An antibody that binds this site on the DUF982 domain-containing protein from Phyllobacterium has to satisfy two kinds of chemistry at once. The largely helical surface displays leucine, valine and tyrosine side chains among charged and polar ones, so covering the greasy parts also takes water away from groups that need hydrogen-bond partners.

The target sequence: MVSSVFQSVTLENSQIGRVETVSSIDEAAAFLLGGWPKKKSPLHLEARVACYEAQSGLVSIEAARSIFIEAAIEANIYIQQENLHELRVAGSK

The starting antibody Fv: VH: EVKLEESGGGLVQPGGSMKLSCAASGFKSEVEEYDWVRQSPEKGLEWVAEIIKVKKEVATNYAESVKGRFTISRDDSRSVVYLQMNNLKPEDTGIYYCTGQIFLYWGQGTTLTVSS VL: DIVLTQSPASLAVSLGQRATISCRASESLDNDEDIYMNWFQQKAGQPPKFLIYAASKLRSGVPARFSGSGSGTDFSLIIHPVEEDDTAVYFCQQEGEDTQTFGGGTKLEIK

Predicted structure:
């Protein structure tokens, strides 16, 4: 049985200006193509390679998720859960 | 195991047409990116075309030497990629490789010969 | 497009020694974060195989005796120590968002 699901990661989708959650390798691979800032960082390609290799079983889902988060931090689109909570509270006021 | 398998190559006269196919199997997810790369003794490895799908949006790009003559397309229900080649020239002769996911996976290639 | 020039065209290296393969780009890759230098290995009768991406990162399963380095216009693939299984043609490749080019290849033979 193959599971591509992982603990969700919250990001800003730079192409549509919205917060999105990613909770699978397939969603991460798609986000790296369609949701990433136009100016890509060095870890962007590493994250794409890791996700594709996880889809073929060469890399663990956990390792690919970790690299994906590192790339998102480098690209300044990663949203920590604590910051997301603060944004929700501020927006409702 | 992931596998890409090309077919459709052969002998064709200059000005003719040929359609190549690439069947993808063994992938656990839909393949987002496919490319065609060709190889000849005279020109070495030469990128030809790409097709990228994100959700429902598809984008294609072509090498300048084939723009207007070649068309890449995909049928994801069959996990197949196509390369329609029109107005073929002798310089299009070579082994055509299907590759997927930013060149991580390659097929064995299919040979196209454009000659009188 | 960016032209990649590989040198030497061929070399023969003794088992256990170092092989160094060079790739020079016609323009700097440092000024565009969407352009990467990659390396491929092609054994006789086989398709190319992805070896190194982003100048220095090894694909999963590639032995640590392979390494890549370089920036700007000058890039190198180093194999140390070489083994008999390393007999192949090695290609550098520039990967950009809209364009991609390959070097002419370097044939490596193990004595």

All structures and binding effects described here were computed, and none was measured. Residues are numbered sequentially along each chain, without an antibody numbering scheme. Each mutant was made from the template, the best design up to that point, and compared with it.

The first mutant carried light-chain N31S in CDR-L1, where Asn31 had no lasting contact with the target. Computed binding stayed about level. The serine found no steady partner either, so the exchange of small polar side chains probably lay too far from the target to matter. The starting design remained the template.

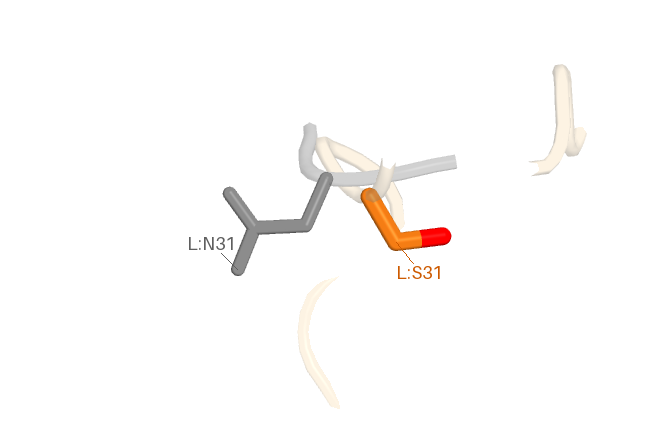
Light-chain N31S is shown with the old side chain in gray and the new one in orange; target residues are blue in close-ups, but none is near enough to appear here. In every panel, a dashed line is a polar contact in that particular model; the text follows the consensus of the predictions, so the two can differ.

Light-chain Y53F removed the hydroxyl from a framework tyrosine that rested against target Leu45, Glu46 and Val49. The mutant matched the template in silico and was set aside. Phenylalanine kept the same contacts, suggesting that the ring did the packing and the hydroxyl added little.

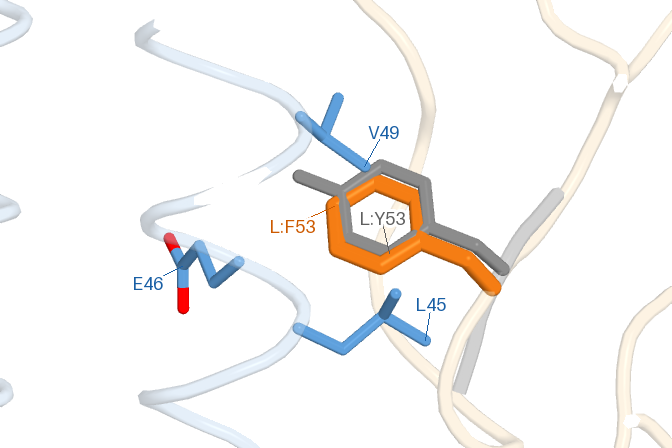
Light-chain Y53F is shown with target Leu45, Glu46 and Val49.

In CDR-L1, light-chain E33D shortened an acidic side chain that lay against target Lys39. No appreciable change in binding was predicted. The aspartate touched both Lys39 and Lys40, but contact with flexible surface lysines may be worth little, and the template stayed as it was.

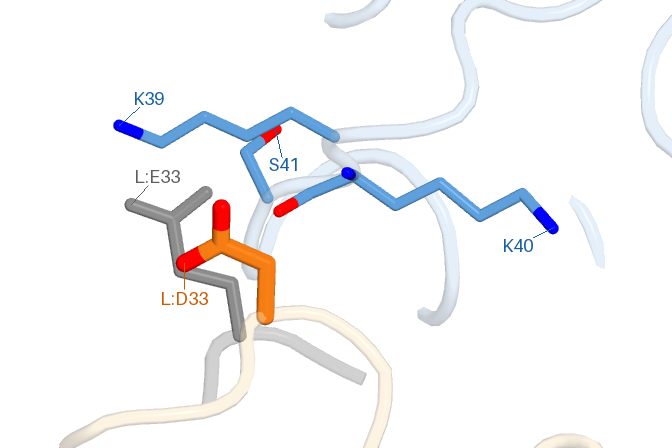
Light-chain E33D is shown with target Lys39, Lys40 and Ser41.

Heavy-chain E33F put an aromatic ring into CDR-H1. The original Glu33 packed against target Leu33 and Tyr52, formed a salt bridge with Arg48 and hydrogen-bonded to Tyr52. The result was a large predicted loss, and the mutation was discarded. Phenylalanine still touched Leu33 and Tyr52 but could make neither polar interaction, and heavy-chain Glu32 and Val54 lost their contacts with target Leu33. The ring probably both deprived polar groups of a partner and disturbed the neighboring packing.

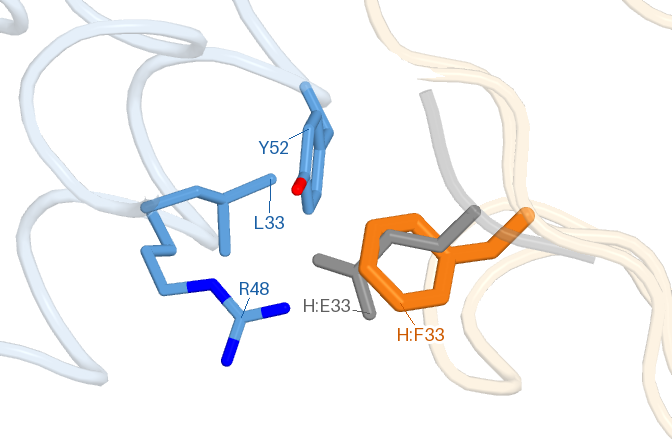
Heavy-chain E33F is shown with target Leu33, Arg48 and Tyr52.

Next door, heavy-chain E32T replaced a glutamate that leaned on target Leu33 with a short, branched, neutral residue. This mutant performed about like the template in silico and was not kept. Threonine touched target Tyr52 instead, and heavy-chain Lys28 gained a backbone hydrogen bond with target Gln55, while light-chain Ser60 lost a bond to target Glu53. These exchanges may have roughly cancelled.

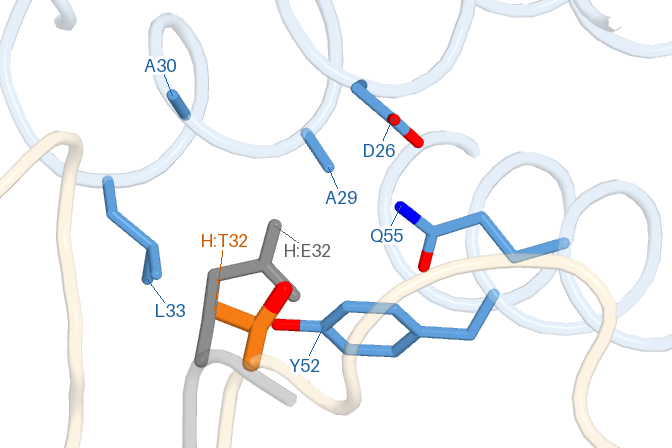
Heavy-chain E32T is shown with target residues including Ala29, Leu33 and Tyr52.

Light-chain E33Q removed the charge from the glutamate beside target Lys39 while preserving its length. Predicted binding hardly moved, and the template was retained. Glutamine made no persistent contact, although neighboring light-chain Asp34 gained a salt bridge with target Lys40. Together with E33D, this suggested that neither length nor charge was critical at this position.

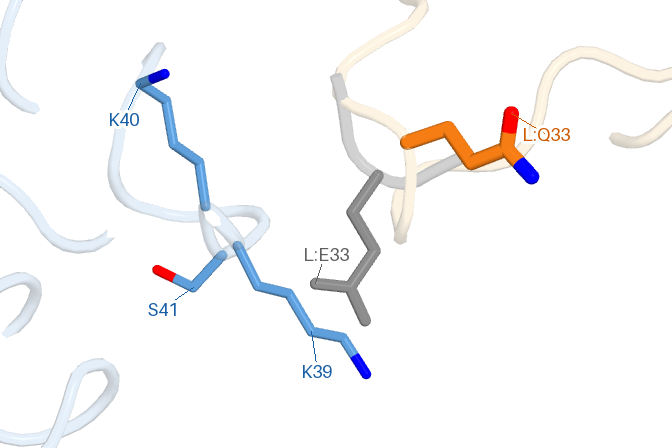
Light-chain E33Q is shown with target Lys39, Lys40 and Ser41.

Heavy-chain S29G deleted a CDR-H1 side chain that hydrogen-bonded to target Asp26 and touched Gln55. Computed binding went up, and this mutant became the template. Glycine itself only grazed target Met1, Asp26 and Gln55, but its neighbors formed backbone hydrogen bonds, heavy-chain Lys28 with target Gln55 and heavy-chain Glu30 with target Asp26. Heavy-chain Val2 also met target Ser56, while heavy-chain Glu33 and Ile102 lost their respective salt bridge and packing with target Arg48. Glycine allows backbone angles that other residues disfavor, so it may have let the loop settle more comfortably against the target.

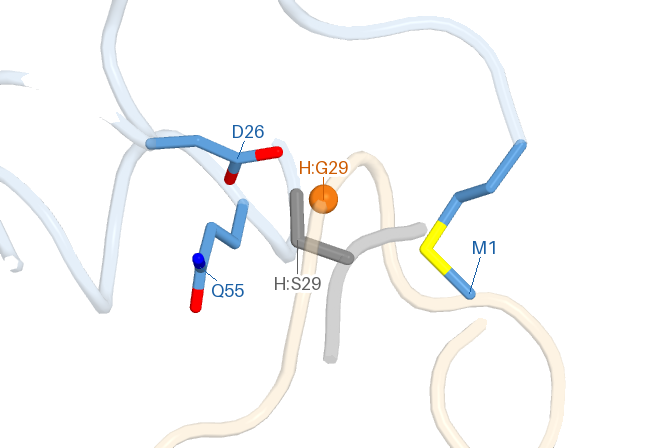
Heavy-chain S29G is shown with target Met1, Asp26 and Gln55.

With Gly29 in place, heavy-chain E30P changed the following residue. Glu30 bonded through its backbone to target Asp26 and Gln55 and packed against Asp26, bringing two negative charges close together. The mutant underperformed in silico and was dropped. Proline removed the like-charge pairing and still touched Asp26, but the backbone bonds disappeared. It lacks an amide hydrogen and restricts the main chain, which likely suited a loop that bound through its backbone poorly.

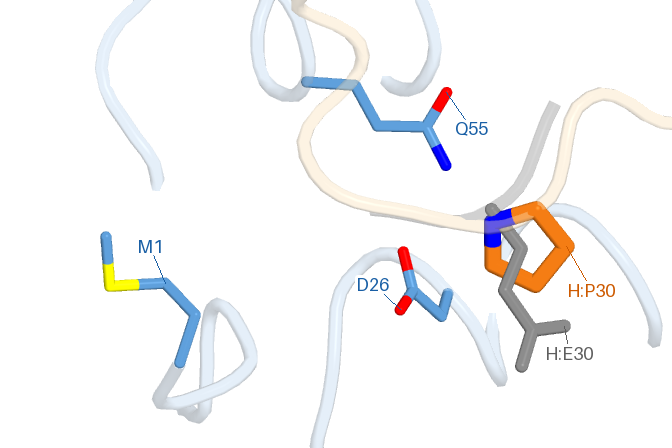
Heavy-chain E30P is shown with target Met1, Asp26 and Gln55.

In CDR-H3, heavy-chain Q101F replaced a glutamine that lay against target Tyr52 and hydrogen-bonded to Gln55. The mutation was predicted to weaken binding greatly and was not adopted. Phenylalanine kept the Tyr52 contact but offered Gln55 no hydrogen bond, and heavy-chain Glu30 lost its hold on target Asp26. Packing against the tyrosine was apparently only part of the glutamine's job.

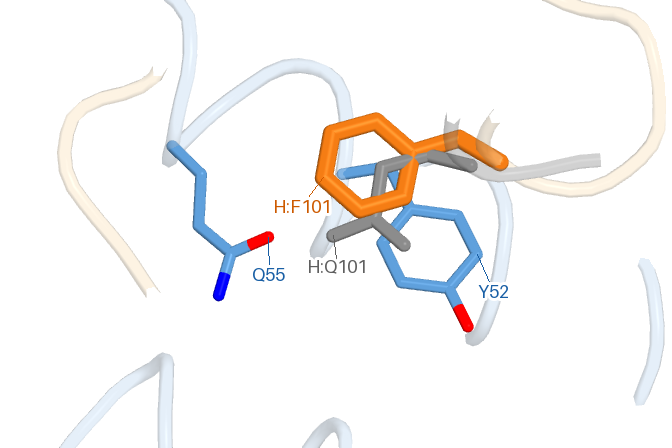
Heavy-chain Q101F is shown with target Tyr52 and Gln55.

Heavy-chain Y105F altered another CDR-H3 residue, a tyrosine that hydrogen-bonded to the backbone of target Tyr52 and both bonded to and packed against Ser56. Binding was expected to be about as strong as before, so the template stood. Phenylalanine gave up the hydrogen bonds but touched target Leu58 as well as Ser56. The added nonpolar contact may have compensated, or the bonds may have offered little advantage over bonds to water.

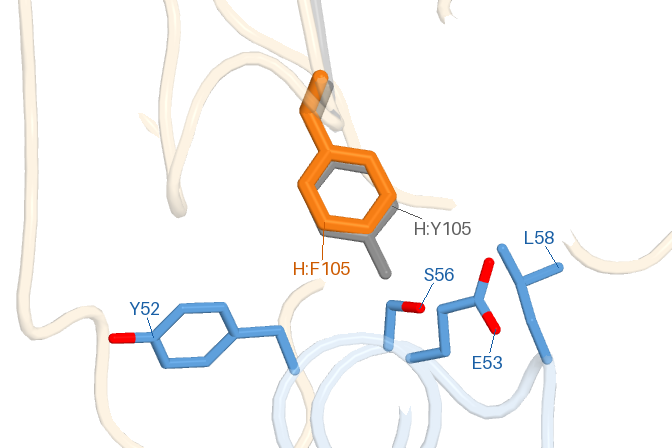
Heavy-chain Y105F is shown with target Tyr52, Glu53, Ser56 and Leu58.

Heavy-chain F27I exchanged a CDR-H1 ring that only brushed target Met1 and Gln55 for a branched aliphatic side chain. It brought neither a predicted gain nor a loss and was left behind. Isoleucine packed against Gln55. Heavy-chain Glu33 recovered its polar interactions with target Arg48 and Tyr52, while heavy-chain Glu32 lost hydrogen bonds to target Ala30 and Tyr52, in what looked like an even trade.

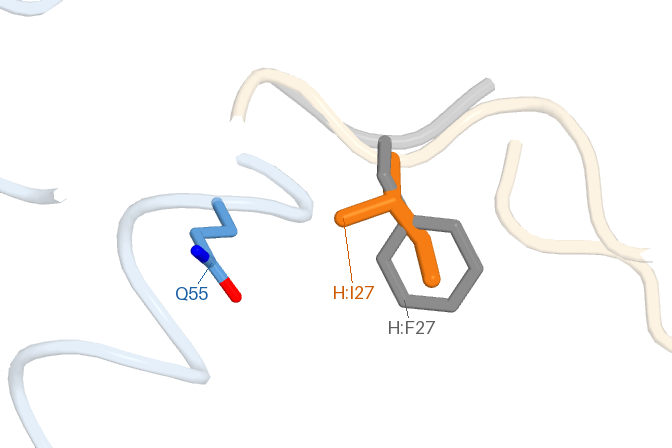
Heavy-chain F27I is shown with target Gln55.

Heavy-chain Q101W placed tryptophan where glutamine had touched target Tyr52 and bonded to Gln55. This mutant was expected to be a weaker binder, and glutamine stayed. The indole packed against both residues without replacing the hydrogen bond, and heavy-chain Lys28 and Val2 lost their respective contacts with target Gln55 and Ser56. The missing bond again offered a likely explanation, with the extra packing perhaps making the penalty milder than for phenylalanine.

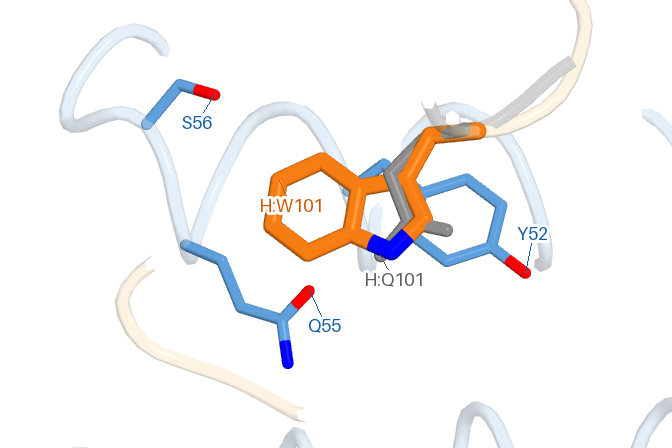
Heavy-chain Q101W is shown with target Tyr52, Gln55 and Ser56.

Heavy-chain L104Q introduced an amide in place of the CDR-H3 leucine that covered target Val49 and Tyr52. Computed binding went down, so the leucine was retained. Glutamine left those residues to touch target Glu53 and hydrogen-bond to Ser56, and heavy-chain Lys28 came away from target Gln55. A new polar bond probably could not repay the loss of hydrophobic packing.

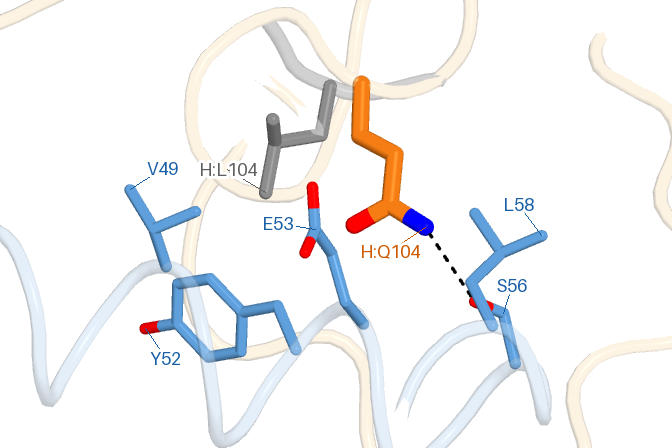
Heavy-chain L104Q is shown with target Val49, Tyr52, Glu53, Ser56 and Leu58.

Heavy-chain Q101I substituted a branched, nonpolar residue for the glutamine that engaged target Tyr52 and Gln55. It underperformed by a wide margin in silico and was rejected. The complex could not be modelled reliably, so no contacts were available to explain the result. Like phenylalanine and tryptophan, however, isoleucine lacks the side-chain amide, consistent with a need for that group here.

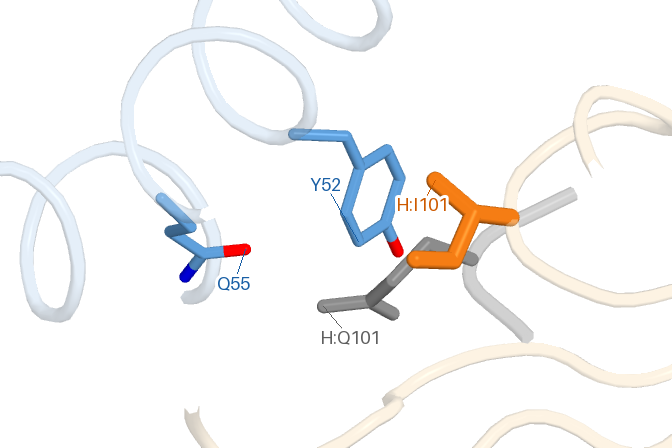
Heavy-chain Q101I is shown with target Tyr52 and Gln55.

Heavy-chain Y105H put a smaller, polar ring in place of the tyrosine that contacted target Ser56 and the backbone of Tyr52. Predicted binding was essentially unchanged, as was the template. Histidine kept only a hydrogen bond to Ser56, while heavy-chain Gly29 gained a backbone bond with target Gln55. Since phenylalanine was also tolerated, no single interaction of this tyrosine seemed indispensable.

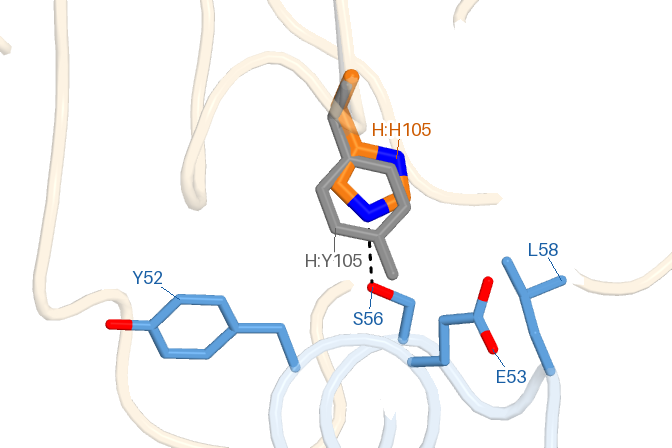
Heavy-chain Y105H is shown with target Tyr52, Glu53, Ser56 and Leu58.

In CDR-L2, light-chain S60Q lengthened a serine that bonded to target Glu53 through both backbone and side chain. The mutant drew level with the template in silico and was not carried forward. Glutamine lost those bonds and lay against target Leu58 instead, suggesting that this position could be served in more than one way.

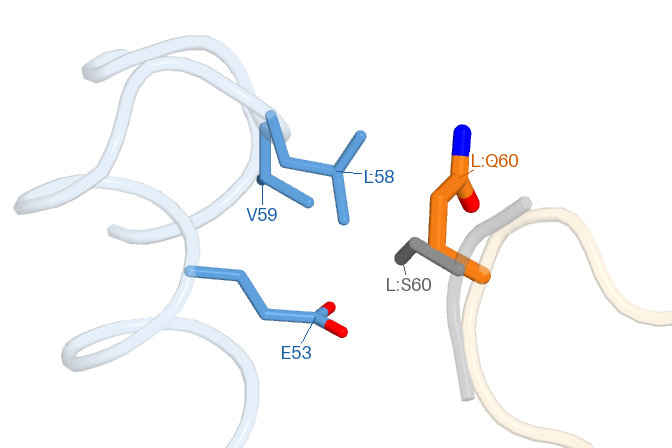
Light-chain S60Q is shown with target Glu53, Leu58 and Val59.

Light-chain K57S, in the same loop, removed a lysine that formed a salt bridge with target Glu46. Computed binding held steady, and the template kept its lysine. Serine scarcely reached Glu46. Surface salt bridges often contribute little because water solvates the separated charges well, and that may have applied here.

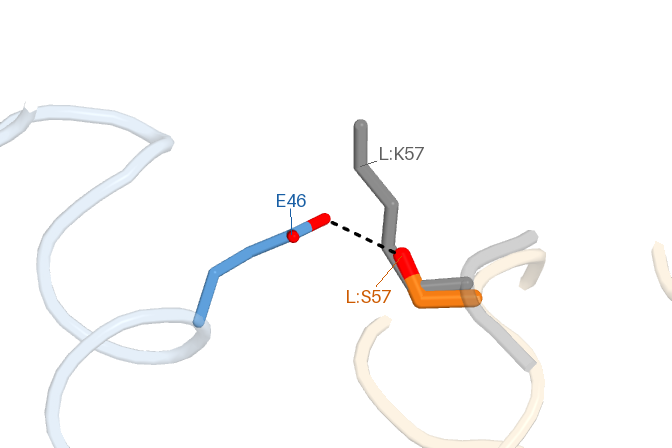
Light-chain K57S is shown with target Glu46.

Heavy-chain E32Q neutralized a CDR-H1 glutamate without shortening it. In the template, Glu32 packed against target Ala29 and Leu33 and hydrogen-bonded to Tyr52 and the backbone of Ala30. The mutation was predicted to strengthen binding and was kept. Glutamine lost those hydrogen bonds but packed against Ala29, Leu33 and Tyr52. Beside it, heavy-chain Glu33 regained its contact with target Leu33, its salt bridge with Arg48 and its hydrogen bond to Tyr52.

A neutral amide is easier to bury than a carboxylate, which may have helped near target Asp26 in an already acidic loop. Charge removal alone seemed insufficient, since E32T had made no difference on the earlier template, so the reach to target Leu33 probably mattered too. Nor were the restored polar interactions a full explanation, because F27I had recovered them without a predicted gain.

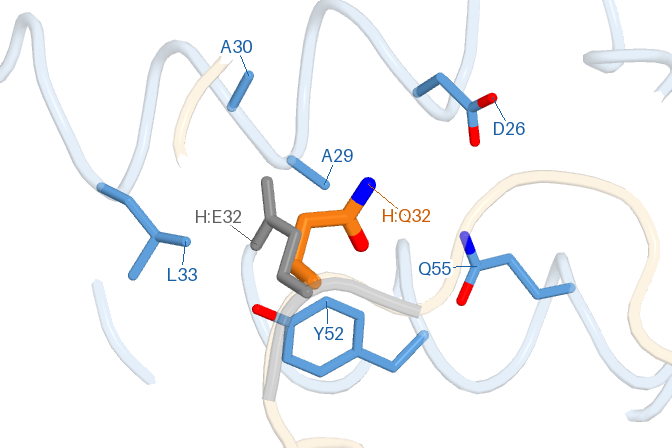
Heavy-chain E32Q is shown with target Asp26, Ala29, Ala30, Leu33, Tyr52 and Gln55.

The best design overall combined heavy-chain S29G/E32Q with the unchanged light chain. It far outperformed the starting antibody in silico, and its interface was modelled with confidence.

The final sequence: VH: EVKLEESGGGLVQPGGSMKLSCAASGFKGEVQEYDWVRQSPEKGLEWVAEIIKVKKEVATNYAESVKGRFTISRDDSRSVVYLQMNNLKPEDTGIYYCTGQIFLYWGQGTTLTVSS VL: DIVLTQSPASLAVSLGQRATISCRASESLDNDEDIYMNWFQQKAGQPPKFLIYAASKLRSGVPARFSGSGSGTDFSLIIHPVEEDDTAVYFCQQEGEDTQTFGGGTKLEIK

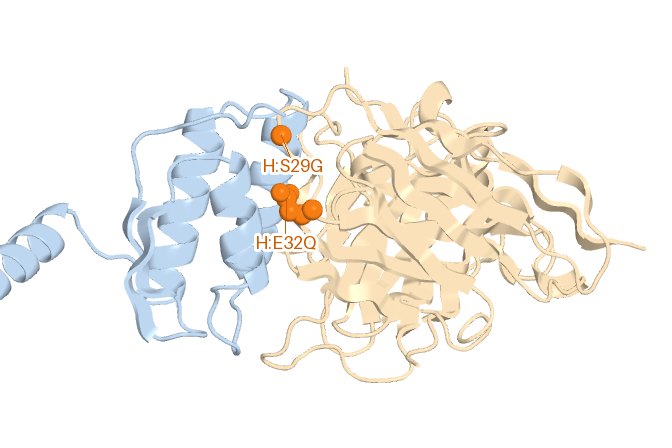
The whole final complex is shown with the target in pale blue, the antibody in pale orange and the side chains changed by heavy-chain S29G/E32Q as orange spheres.

The predictions favored a binder that surrounded target Tyr52 with a mixture of polar and nonpolar side chains. In the heavy chain, that meant a glutamine at 101 to bond with target Gln55, a hydrophobic leucine at 104 over target Val49 and Tyr52, and a glutamate at 33 within reach of target Arg48 and Tyr52. They also favored a long, neutral side chain at heavy-chain 32 against target Ala29 and Leu33, and a glycine at heavy-chain 29, with the adjacent backbone free to bond to target Asp26 and Gln55.

There was more latitude at heavy-chain 27 and 105 and at light-chain 31, 33, 53, 57 and 60, where the substitutions tried left computed binding about the same. The changes to avoid, according to the predictions, were all in the heavy chain: large nonpolar replacements for Glu33 or Gln101, a proline at 30, and a polar residue in place of Leu104.